# Shaping an antibody against a WYL domain-containing protein

The target is a WYL domain-containing protein, possibly just one domain of it. The site is a group of strands and their adjoining loops, where small side chains and a tyrosine lie near a largely acidic patch that includes the end of the chain.

Target sequence: MGLDVVLYRLLHSGSGPRRSSSYATVQVVADPHDVLVGLLQRVRGGGRTPLLDRLDPGGELVVAVEQVPGLLAELRWLGELTVSPAEAEQVRRLVALARRCLRDHDAALRFEGD

The binder is an antibody Fv, with these starting sequences: VH: QVQLQESGPGLVKPSETLSLTCTVSGFSVSKKRHHWVRQAPGKGLEWLGVIDPEGRRFYNTPFTSRLTISVDTSKNQFSLKLSSVTAADTAVYYCARTISTYFSHWGQGTLVTVSS VL: EIVLTQSPDFQSVTPKEKVTITCRASQSISEFLHWYQQKPDQSPKLLIKHADILESGIPSRFSGSGSGTDFTLTINSLEAEDAATYYCQQLQRFPATFGQGTKLEIK

This is the structural model for those sequences.
């Protein structure tokens, strides 16, 4: 049970009476050893991760492209607190994913816990 | 423990509306994407549609005019209404939820027969 | 719509043999292909997610491989309880689609 981070692009389907949202998944960064979950638990409520603190257990956090610069600042700070190669690697993967989100128009990120 | 369970009438007359409810336990229905999938007897799996945590819906193209998916957070349920049914709508109906792009949990399924 | 085509449709297999099932996507879906097992009168059960990640609680004789358009489910040393229909599935984009299924029988 990990915390997956999903990069997706928004697709707009139709404008008729049954208009719906859809998306295409571009990339997923998995957390198979709960490394990100553990790191976030250590820093929650400390005032330095206000965006990431909004993630509910078992729920999701959507990060719109406008919020990604703030996410990158939080990830950079988390990178200074990693205590293992696994934590450092996980933060590096998330930074790369967030930067890709900024390059890809109509993109967003979703953190999915479970 | 996460569980999903379908309920509703097993027999529906042609031209009427098929109505099913999925009761979710072990987590809040509003936290994940929930889907309806069906399987005609002896056939493969057919995706019908999804509702997301923000109430947004996407329906498979053949069903856009007949399908409604709704959520009732106070009962921790989501529902399916499929109007104007014919015998071709006879199937086992599953509710399911996704993580990422895969169906992590399925209900047990409920057979709905469309017959006079 | 992304079409998933499985092969074979049906296979009769001797216990302890290796079984290979393929799934081909009509366009690239990267690694976003998942495998399910369905026994008669049961709901589908997730086996493999993201092409090659084994779901918790699934026996290690199951494995998956592939990316892009060509994917494989492998069962090493088939057991009697593995008699079932197997489906591949994608939701890299809407609508979600499934392969047509591969039915495995023992003997």
């Amino acid at each position: 049970m990990g915390l997956d981070v999903v990069l997706y692009r928004l697709l707009h389907s139709g404008s008729g009476p049954r208009r719906s949202s859809s998306y295409a998944t571009v990339q997923v960064v998995a957390d198979p050893h709960d490394v990100l979950v553990g790191l976030l638990q250590r820093v929650r409520g400390g005032g330095r991760t206000p965006l990431l603190d909004r993630l509910d257990p078992g729920g999701e956090l959507v990060v719109a492209v406008e919020q990604v610069p703030g996410l990158l600042a939080e990830l950079r700070w988390l990178g200074e607190l990693t205590v293992s190669p696994a934590e450092a690697e996980q933060v590096r993967r998330l930074v790369a994913l967030a930067r890709r989100c900024l390059r890809d128009h109509d993109a967003a990120l979703r953190f999915e816990g479970d | 423990q996460v569980q999903l369970q379908e309920s509703g009438p097993g027999l529906v007359k042609p031209s009427e509306t098929l109505s099913l409810t999925c009761t979710v336990s072990g987590f809040s229905v509003s936290k994940k994407r929930h889907h309806w999938v069906r399987q005609a007897p002896g056939k493969g799996l057919e995706w019908l549609g999804v509702i997301d945590p923000e109430g947004r819906r996407f329906y498979n193209t053949p069903f856009t005019s007949r399908l409604t998916i709704s959520v009732d957070t106070s009962k921790n349920q989501f529902s399916l209404k499929l109007s104007s049914v014919t015998a071709a709508d006879t199937a086992v109906y599953y509710c399911a939820r996704t993580i990422s792009t895969y169906f992590s949990h399925w209900g047990q399924g409920t057979l709905v027969t469309v017959s006079s | 719509e992304i079409v998933l085509t499985q092969s074979p449709d049906f296979q009769s297999v001797t216990p302890k043999e290796k079984v290979t099932i393929t799934c081909r996507a009509s366009q690239s879906i990267s690694e976003f292909l998942h495998w399910y097992q369905q026994k008669p009168d049961q709901s589908p059960k997730l086996l493999i997610k993201h092409a090659d990640i084994l779901e918790s609680g699934i026996p290690s004789r199951f494995s998956g491989s592939g990316s892009g358009t060509d994917f494989t489910l492998t069962i090493n040393s088939l057991e009697a309880e593995d008699a079932a229909t197997y489906y591949c599935q994608q939701l890299q984009r809407f609508p979600a689609t499934f392969g047509q299924g591969t039915k495995l029988e023992i003997k």

Every structure and outcome here is computed, and none has been checked by experiment. Antibody residues carry H: or L: for the heavy or light chain, while target residues have no prefix. Numbering runs sequentially along each chain. Each mutant is built from and compared with the parent, the best design up to that point.

## The heavy chain and the acidic patch

Q: What happens with leucine in place of H:His34, in CDR-H1, and asparagine in place of H:Ser104, in CDR-H3? Neither original residue has a lasting contact with the target.

A: Computed binding goes up, and both edits pass into the new parent. H:Asn104 forms a hydrogen bond with Asp114, while H:Leu34 still makes no consistent contact. Elsewhere, H:Arg56 settles against Tyr23 and takes over from H:Arg33 as its hydrogen-bonding partner. An amide reaching an acidic group is a plausible source of the gain, but the effects of the two edits cannot be separated.

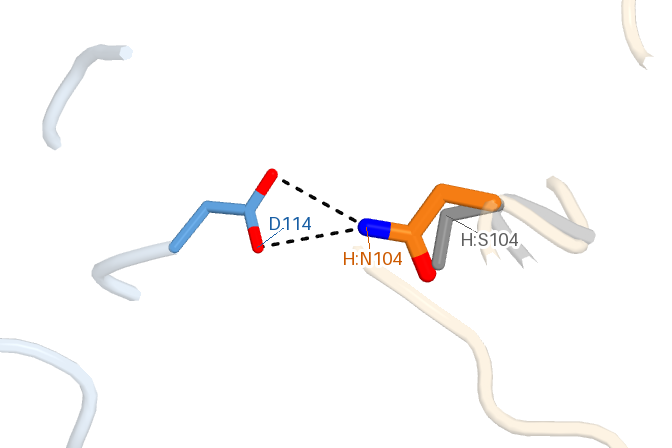
Asparagine in place of H:Ser104 near Asp114, with the old side chain gray, the new one orange and the target blue. These views use one predicted model apiece and draw its polar contacts as dashes; some don't hold up in repeat predictions, and the text doesn't count them.

Q: In CDR-H1, H:Lys31 forms a salt bridge with Asp56, and H:Arg33 pairs with Glu60 and Glu112 while lying against the similarly charged Arg110. What comes of asparagine in place of H:Lys31 and tyrosine in place of H:Arg33?

A: Computed binding goes down sharply. The mutant cannot be placed reliably on the target, so its contacts are unknown. Removing positive charges that face an acidic surface is the likely problem, though either edit, or both, could be responsible.

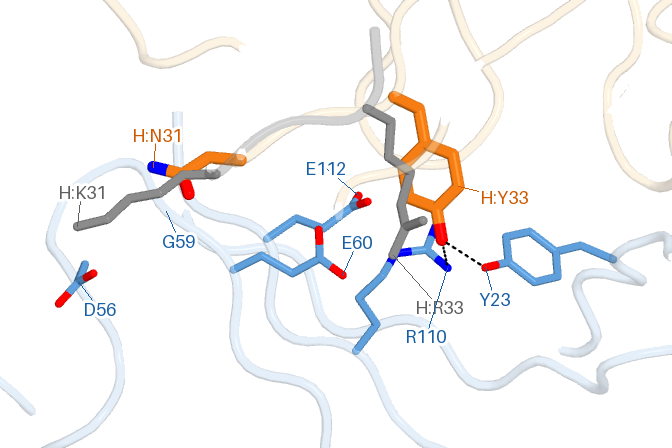
Asparagine in place of H:Lys31 and tyrosine in place of H:Arg33, with Asp56, Glu60, Arg110 and Glu112.

Q: Between those positions, H:Lys32 donates hydrogen bonds to the backbone of Gly58 and Gly113. How does arginine in place of H:Lys32 fare?

A: It sends computed binding down, and lysine stays. Arginine keeps the same backbone partners and even adds packing against Gly58, so the contacts do not explain the loss. Its broad, flat tip may fit less comfortably than lysine's compact one.

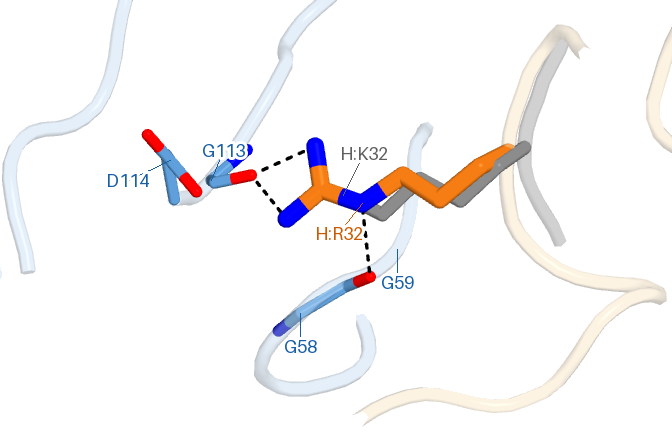
Arginine in place of H:Lys32, with Gly58, Gly59, Gly113 and Asp114.

## Along the strand from Ser21 to Val28

Q: L:Arg93, in CDR-L3, rests against the nonpolar Leu11 and Ala24. What does isoleucine in place of L:Arg93 do?

A: Computed binding goes down, so the parent keeps arginine. Isoleucine touches the same residues, but H:Phe58 loses contact with Tyr23. A side chain that branches close to the backbone might shift the loop and its neighbours, although the local contacts reveal no cause.

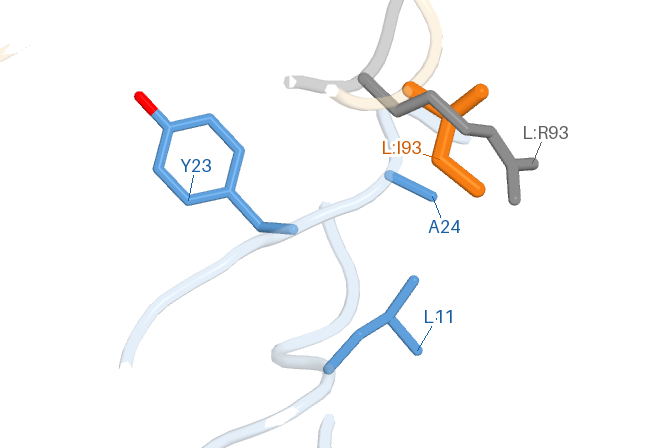
Isoleucine in place of L:Arg93, with Leu11, Tyr23 and Ala24.

Q: Next door, L:Gln92 hydrogen-bonds to the backbone of Thr25 through both its own backbone and its side chain. What about asparagine in place of L:Gln92?

A: Computed binding goes down a long way, and the edit is dropped. No trustworthy model of the complex emerges. Asparagine holds its amide closer to the main chain and has different backbone preferences, so it may disturb the loop shape that pairs with Thr25.

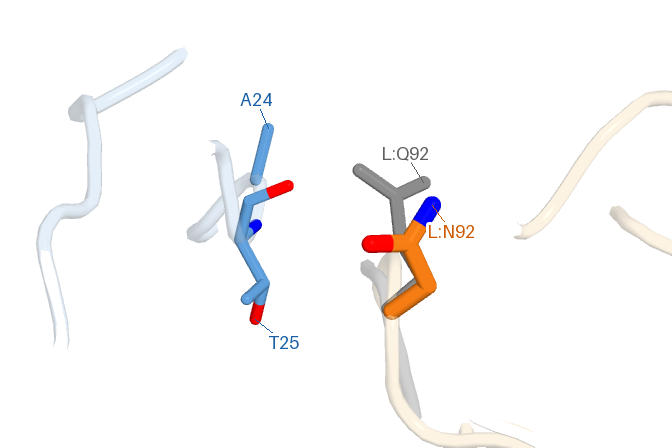
Asparagine in place of L:Gln92, with Ala24 and Thr25.

Q: H:Arg56, in CDR-H2, lies against Tyr23 and hydrogen-bonds to it. What follows from methionine in place of H:Arg56?

A: Computed binding holds about level, and the parent stands. Methionine gives up the hydrogen bond but lies along Ser21 and Tyr23, while H:Phe58 comes away from Tyr23. Neither the charge nor the hydrogen bond at this position appears essential.

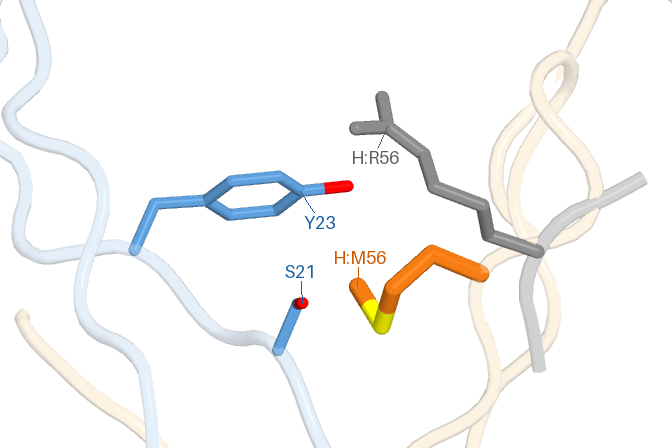
Methionine in place of H:Arg56, with Ser21 and Tyr23.

Q: In the same loop, H:Pro53 sits against Glu60. What happens with lysine in place of H:Pro53, plus leucine in place of H:Arg56, the partner of Tyr23?

A: Together they take computed binding down, and neither is kept. Lysine only grazes Glu60 and forms no salt bridge. Leucine contacts Ser21 and Tyr23, and H:Phe58 again loses Tyr23. Proline's rigidity may be missed, but neither edit is tested alone.

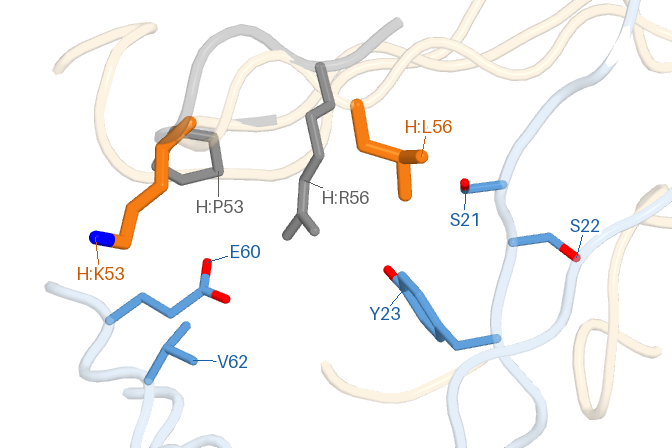
Lysine in place of H:Pro53 and leucine in place of H:Arg56, with Ser21, Tyr23 and Glu60.

Q: The ring of L:Phe32, in CDR-L1, spreads across Thr25, Val26, Gln27 and Val28. What is the effect of tyrosine in place of L:Phe32?

A: Computed binding goes down steeply, and the mutant is set aside. Tyrosine keeps Gln27 and Val28 and hydrogen-bonds to the Val28 backbone, but leaves Thr25 and Val26. L:Arg93 also loses Ala24, while H:Ser100 gains packing and a hydrogen bond with Asp4. Making room for the hydroxyl may push the light chain out of position, at a cost the new bonds do not repay.

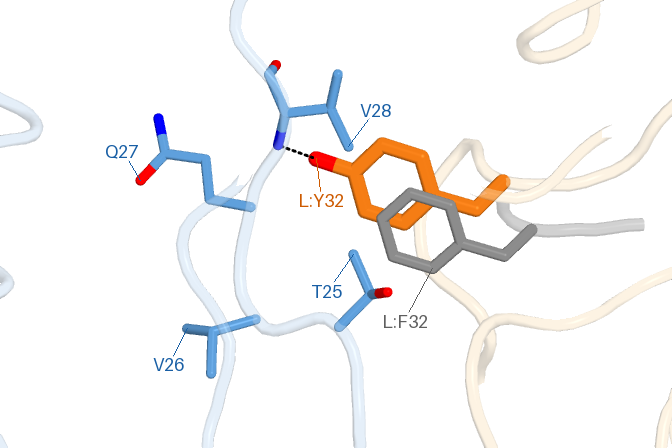
Tyrosine in place of L:Phe32, with Thr25 through Val28.

Q: L:Phe94, in CDR-L3, leans on Ser22 and Tyr23. How does proline in place of L:Phe94 compare?

A: There is little change in computed binding, and phenylalanine stays. Proline hardly reaches Tyr23, and both H:Arg56 and H:Phe58 lose their contacts with that tyrosine. The contacts do not explain why these losses cost so little.

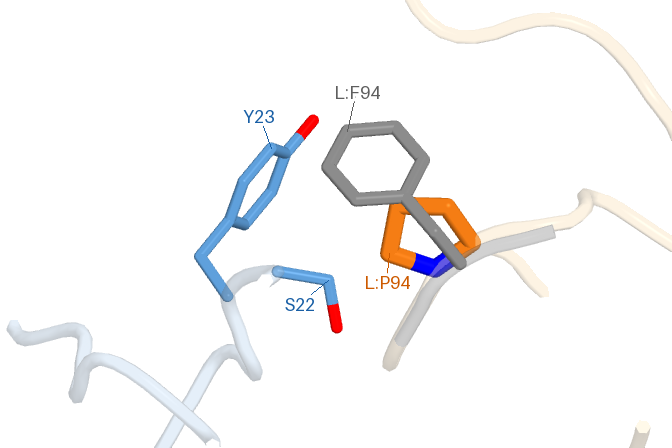
Proline in place of L:Phe94, with Ser22 and Tyr23.

Q: Back at the CDR-L1 ring covering Thr25 through Val28, what does leucine in place of L:Phe32 do?

A: Computed binding goes up, and this mutant becomes the parent. Leucine touches just Thr25 and Val28. H:Ile99 and H:Ser100 now press against Asp4, although H:Phe58 loses Tyr23 and L:Phe94 loses Ser22. A smaller nonpolar side chain may preserve the useful packing while letting CDR-H3 settle closer.

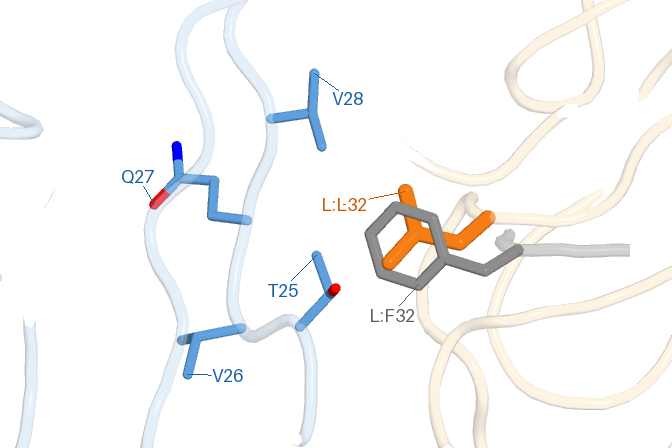
Leucine in place of L:Phe32, with Thr25 through Val28.

## CDR-H2 beside Ser21 and Tyr23

Q: H:Asp52 makes only glancing contact with Tyr23. What happens with glutamate in place of H:Asp52?

A: Up goes computed binding, and glutamate joins the parent. It rests against Tyr23 and hydrogen-bonds to it, probably because the extra methylene brings the carboxylate within reach of the hydroxyl. H:Phe58 also regains Tyr23, and new hydrogen bonds link H:Arg56 to the Ser21 backbone and H:Ser100 to Asp4.

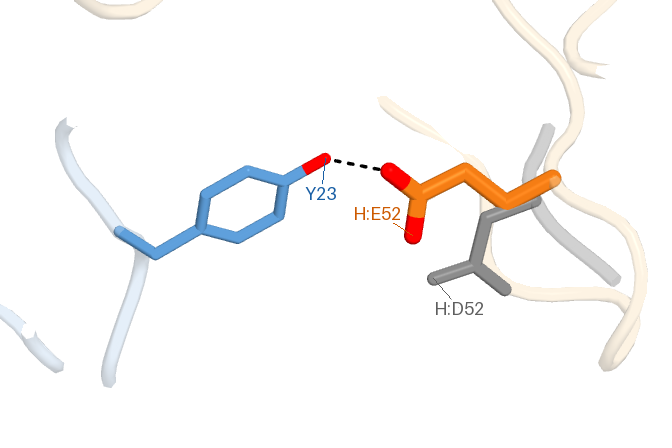
Glutamate in place of H:Asp52, with Tyr23.

Q: With H:Arg56 now bonded to the backbone of Ser21, how does lysine in place of H:Arg56 fare?

A: Computed binding is essentially unchanged, and the edit is not adopted. Lysine finds no stable partner on the target, which suggests that the bond to Ser21 contributes little.

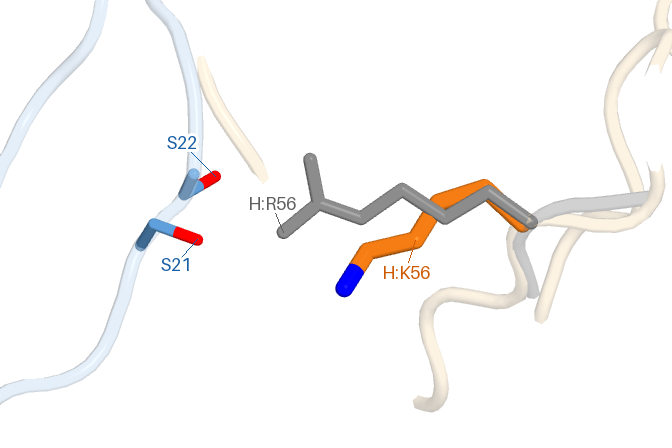
Lysine in place of H:Arg56, with Ser21 and Ser22.

## The rim and the pairing with Thr25

Q: The framework residue L:Lys49 has no regular contact with the target. What comes of methionine in place of L:Lys49?

A: Computed binding stays about where it is, as does the parent. The new side chain meets the target's Met1, and H:Ile99 picks up Glu112. Chain ends are often mobile, so touching one may be worth little.

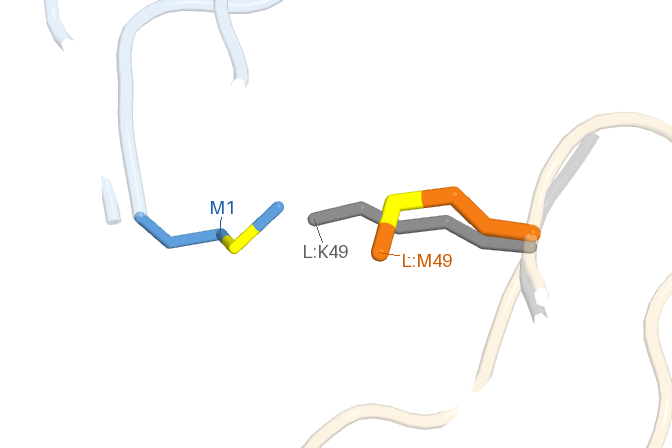
Methionine in place of L:Lys49, with Met1.

Q: What about lysine in place of H:Arg56 combined with methionine in place of L:Gln92? The old residues hydrogen-bond to the backbones of Ser21 and Thr25, respectively.

A: The pair leaves computed binding roughly level and is not carried forward. Lysine again lacks a lasting contact. Methionine loses the side-chain bond to Thr25 but retains the one between backbones, which may be the more important link.

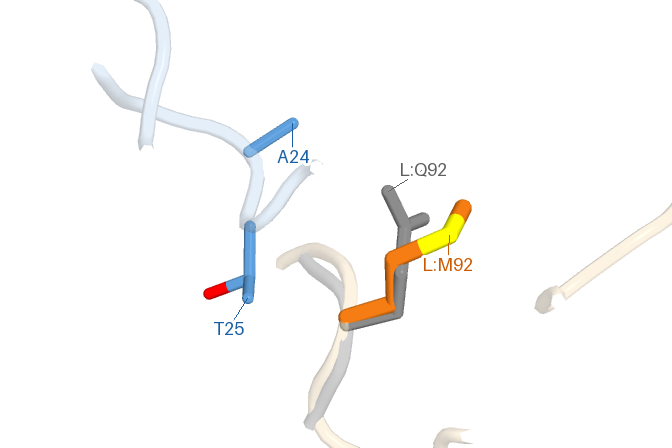
Methionine in place of L:Gln92, with Ala24 and Thr25.

Q: L:Ile53, in CDR-L2, just brushes Ala30 and Pro32 in a target loop. What does leucine in place of L:Ile53 do?

A: Computed binding hardly moves, and isoleucine remains. Leucine brushes only Ala30. The position is probably too peripheral for a change in branching to matter.

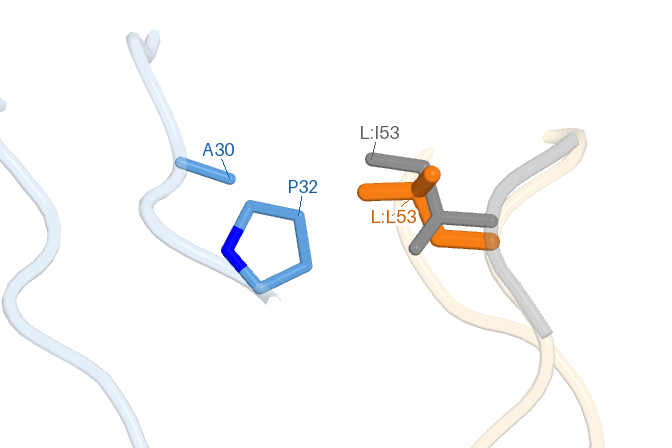
Leucine in place of L:Ile53, with Ala30 and Pro32.

Q: L:Gln92 still holds Thr25 by backbone and side chain. How does methionine in place of L:Gln92 behave alone?

A: Computed binding is much the same, so the parent keeps glutamine. Only the bond between backbones remains, suggesting that the amide is dispensable. The earlier loss with asparagine therefore more likely reflects its length or backbone preferences than a missing side-chain bond.

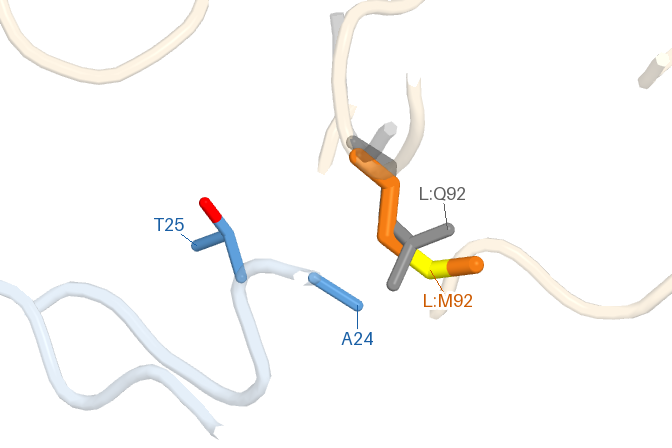
Methionine in place of L:Gln92, beside Ala24 and Thr25.

## Heavy-chain partners of Tyr23 and Asp114

Q: H:Glu52, in CDR-H2, both touches Tyr23 and hydrogen-bonds to it. What follows from tryptophan in place of H:Glu52?

A: Computed binding goes down, and glutamate stays. Tryptophan lies against Tyr23 without the hydrogen bond. H:Arg56 loses Ser21, H:Phe58 loses Tyr23 and H:Arg33 stops packing against Arg110, though H:His105 gains a hydrogen bond to Asp114. The large ring probably crowds its neighbours as well as removing a well-placed acceptor.

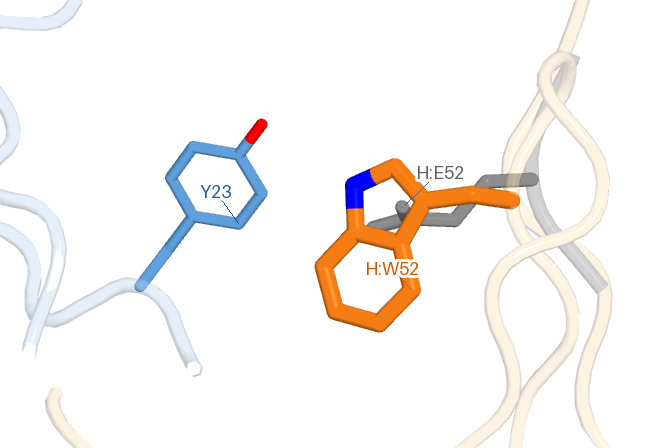
Tryptophan in place of H:Glu52, with Tyr23.

Q: H:Arg97, in CDR-H3, forms a salt bridge with Asp114. What is the effect of lysine in place of H:Arg97?

A: No clear shift appears in computed binding, and the parent is retained. Lysine makes the same salt bridge, so either positive side chain seems to serve.

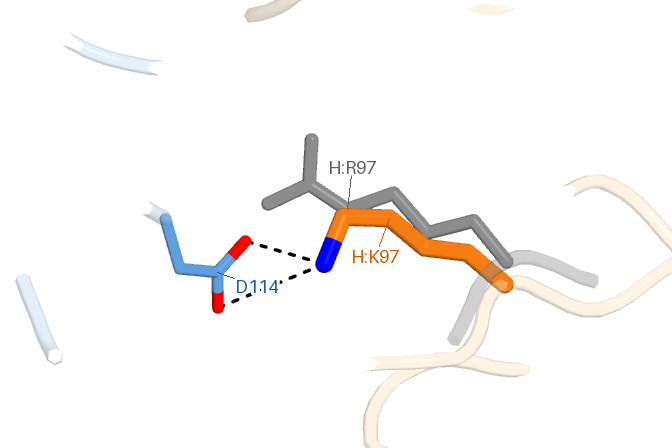
Lysine in place of H:Arg97, with Asp114.

## The interface as a whole

The best design carries leucine in place of H:His34, glutamate in place of H:Asp52, asparagine in place of H:Ser104 and leucine in place of L:Phe32. Its computed binding is far above that of the starting antibody, and its interface is predicted with confidence.

Its sequences are: VH: QVQLQESGPGLVKPSETLSLTCTVSGFSVSKKRLHWVRQAPGKGLEWLGVIEPEGRRFYNTPFTSRLTISVDTSKNQFSLKLSSVTAADTAVYYCARTISTYFNHWGQGTLVTVSS VL: EIVLTQSPDFQSVTPKEKVTITCRASQSISELLHWYQQKPDQSPKLLIKHADILESGIPSRFSGSGSGTDFTLTINSLEAEDAATYYCQQLQRFPATFGQGTKLEIK

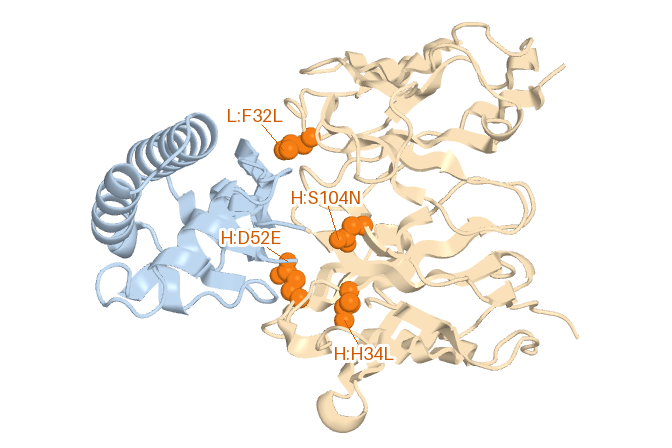
The whole complex, with the target pale blue, the antibody pale orange and the side chains that differ from the start as orange spheres.

At the acidic patch, the predictions favor positive side chains: H:Lys31 facing Asp56, H:Arg33 facing Glu60, and arginine or lysine at H:97 facing Asp114. Lysine is preferred to arginine at H:32, against the backbone of Gly58 and Gly113. H:Leu34 and H:Asn104 are favored as a pair, with their separate roles unresolved. H:Ile99 and H:Ser100 add contacts around Asp4, but alternatives there are untested.

Along the strand, the predictions favor a compact nonpolar residue at L:32 against Thr25 and Val28, and a glutamate at H:52 long enough to hydrogen-bond with Tyr23. L:92 should preserve its backbone pairing with Thr25, as glutamine and methionine both do. H:56, L:49, L:53 and L:94 tolerate the single edits tried.

Computed binding suffers most with tyrosine at L:32, asparagine at L:92, or the joint replacement of H:Lys31 and H:Arg33 by neutral residues. The predictions also argue against tryptophan at H:52, isoleucine at L:93, and lysine at H:53 combined with leucine at H:56. Overall, they favor matched charges and side chains of the length and bulk that each spot accommodates, since an added contact alone does not ensure a gain.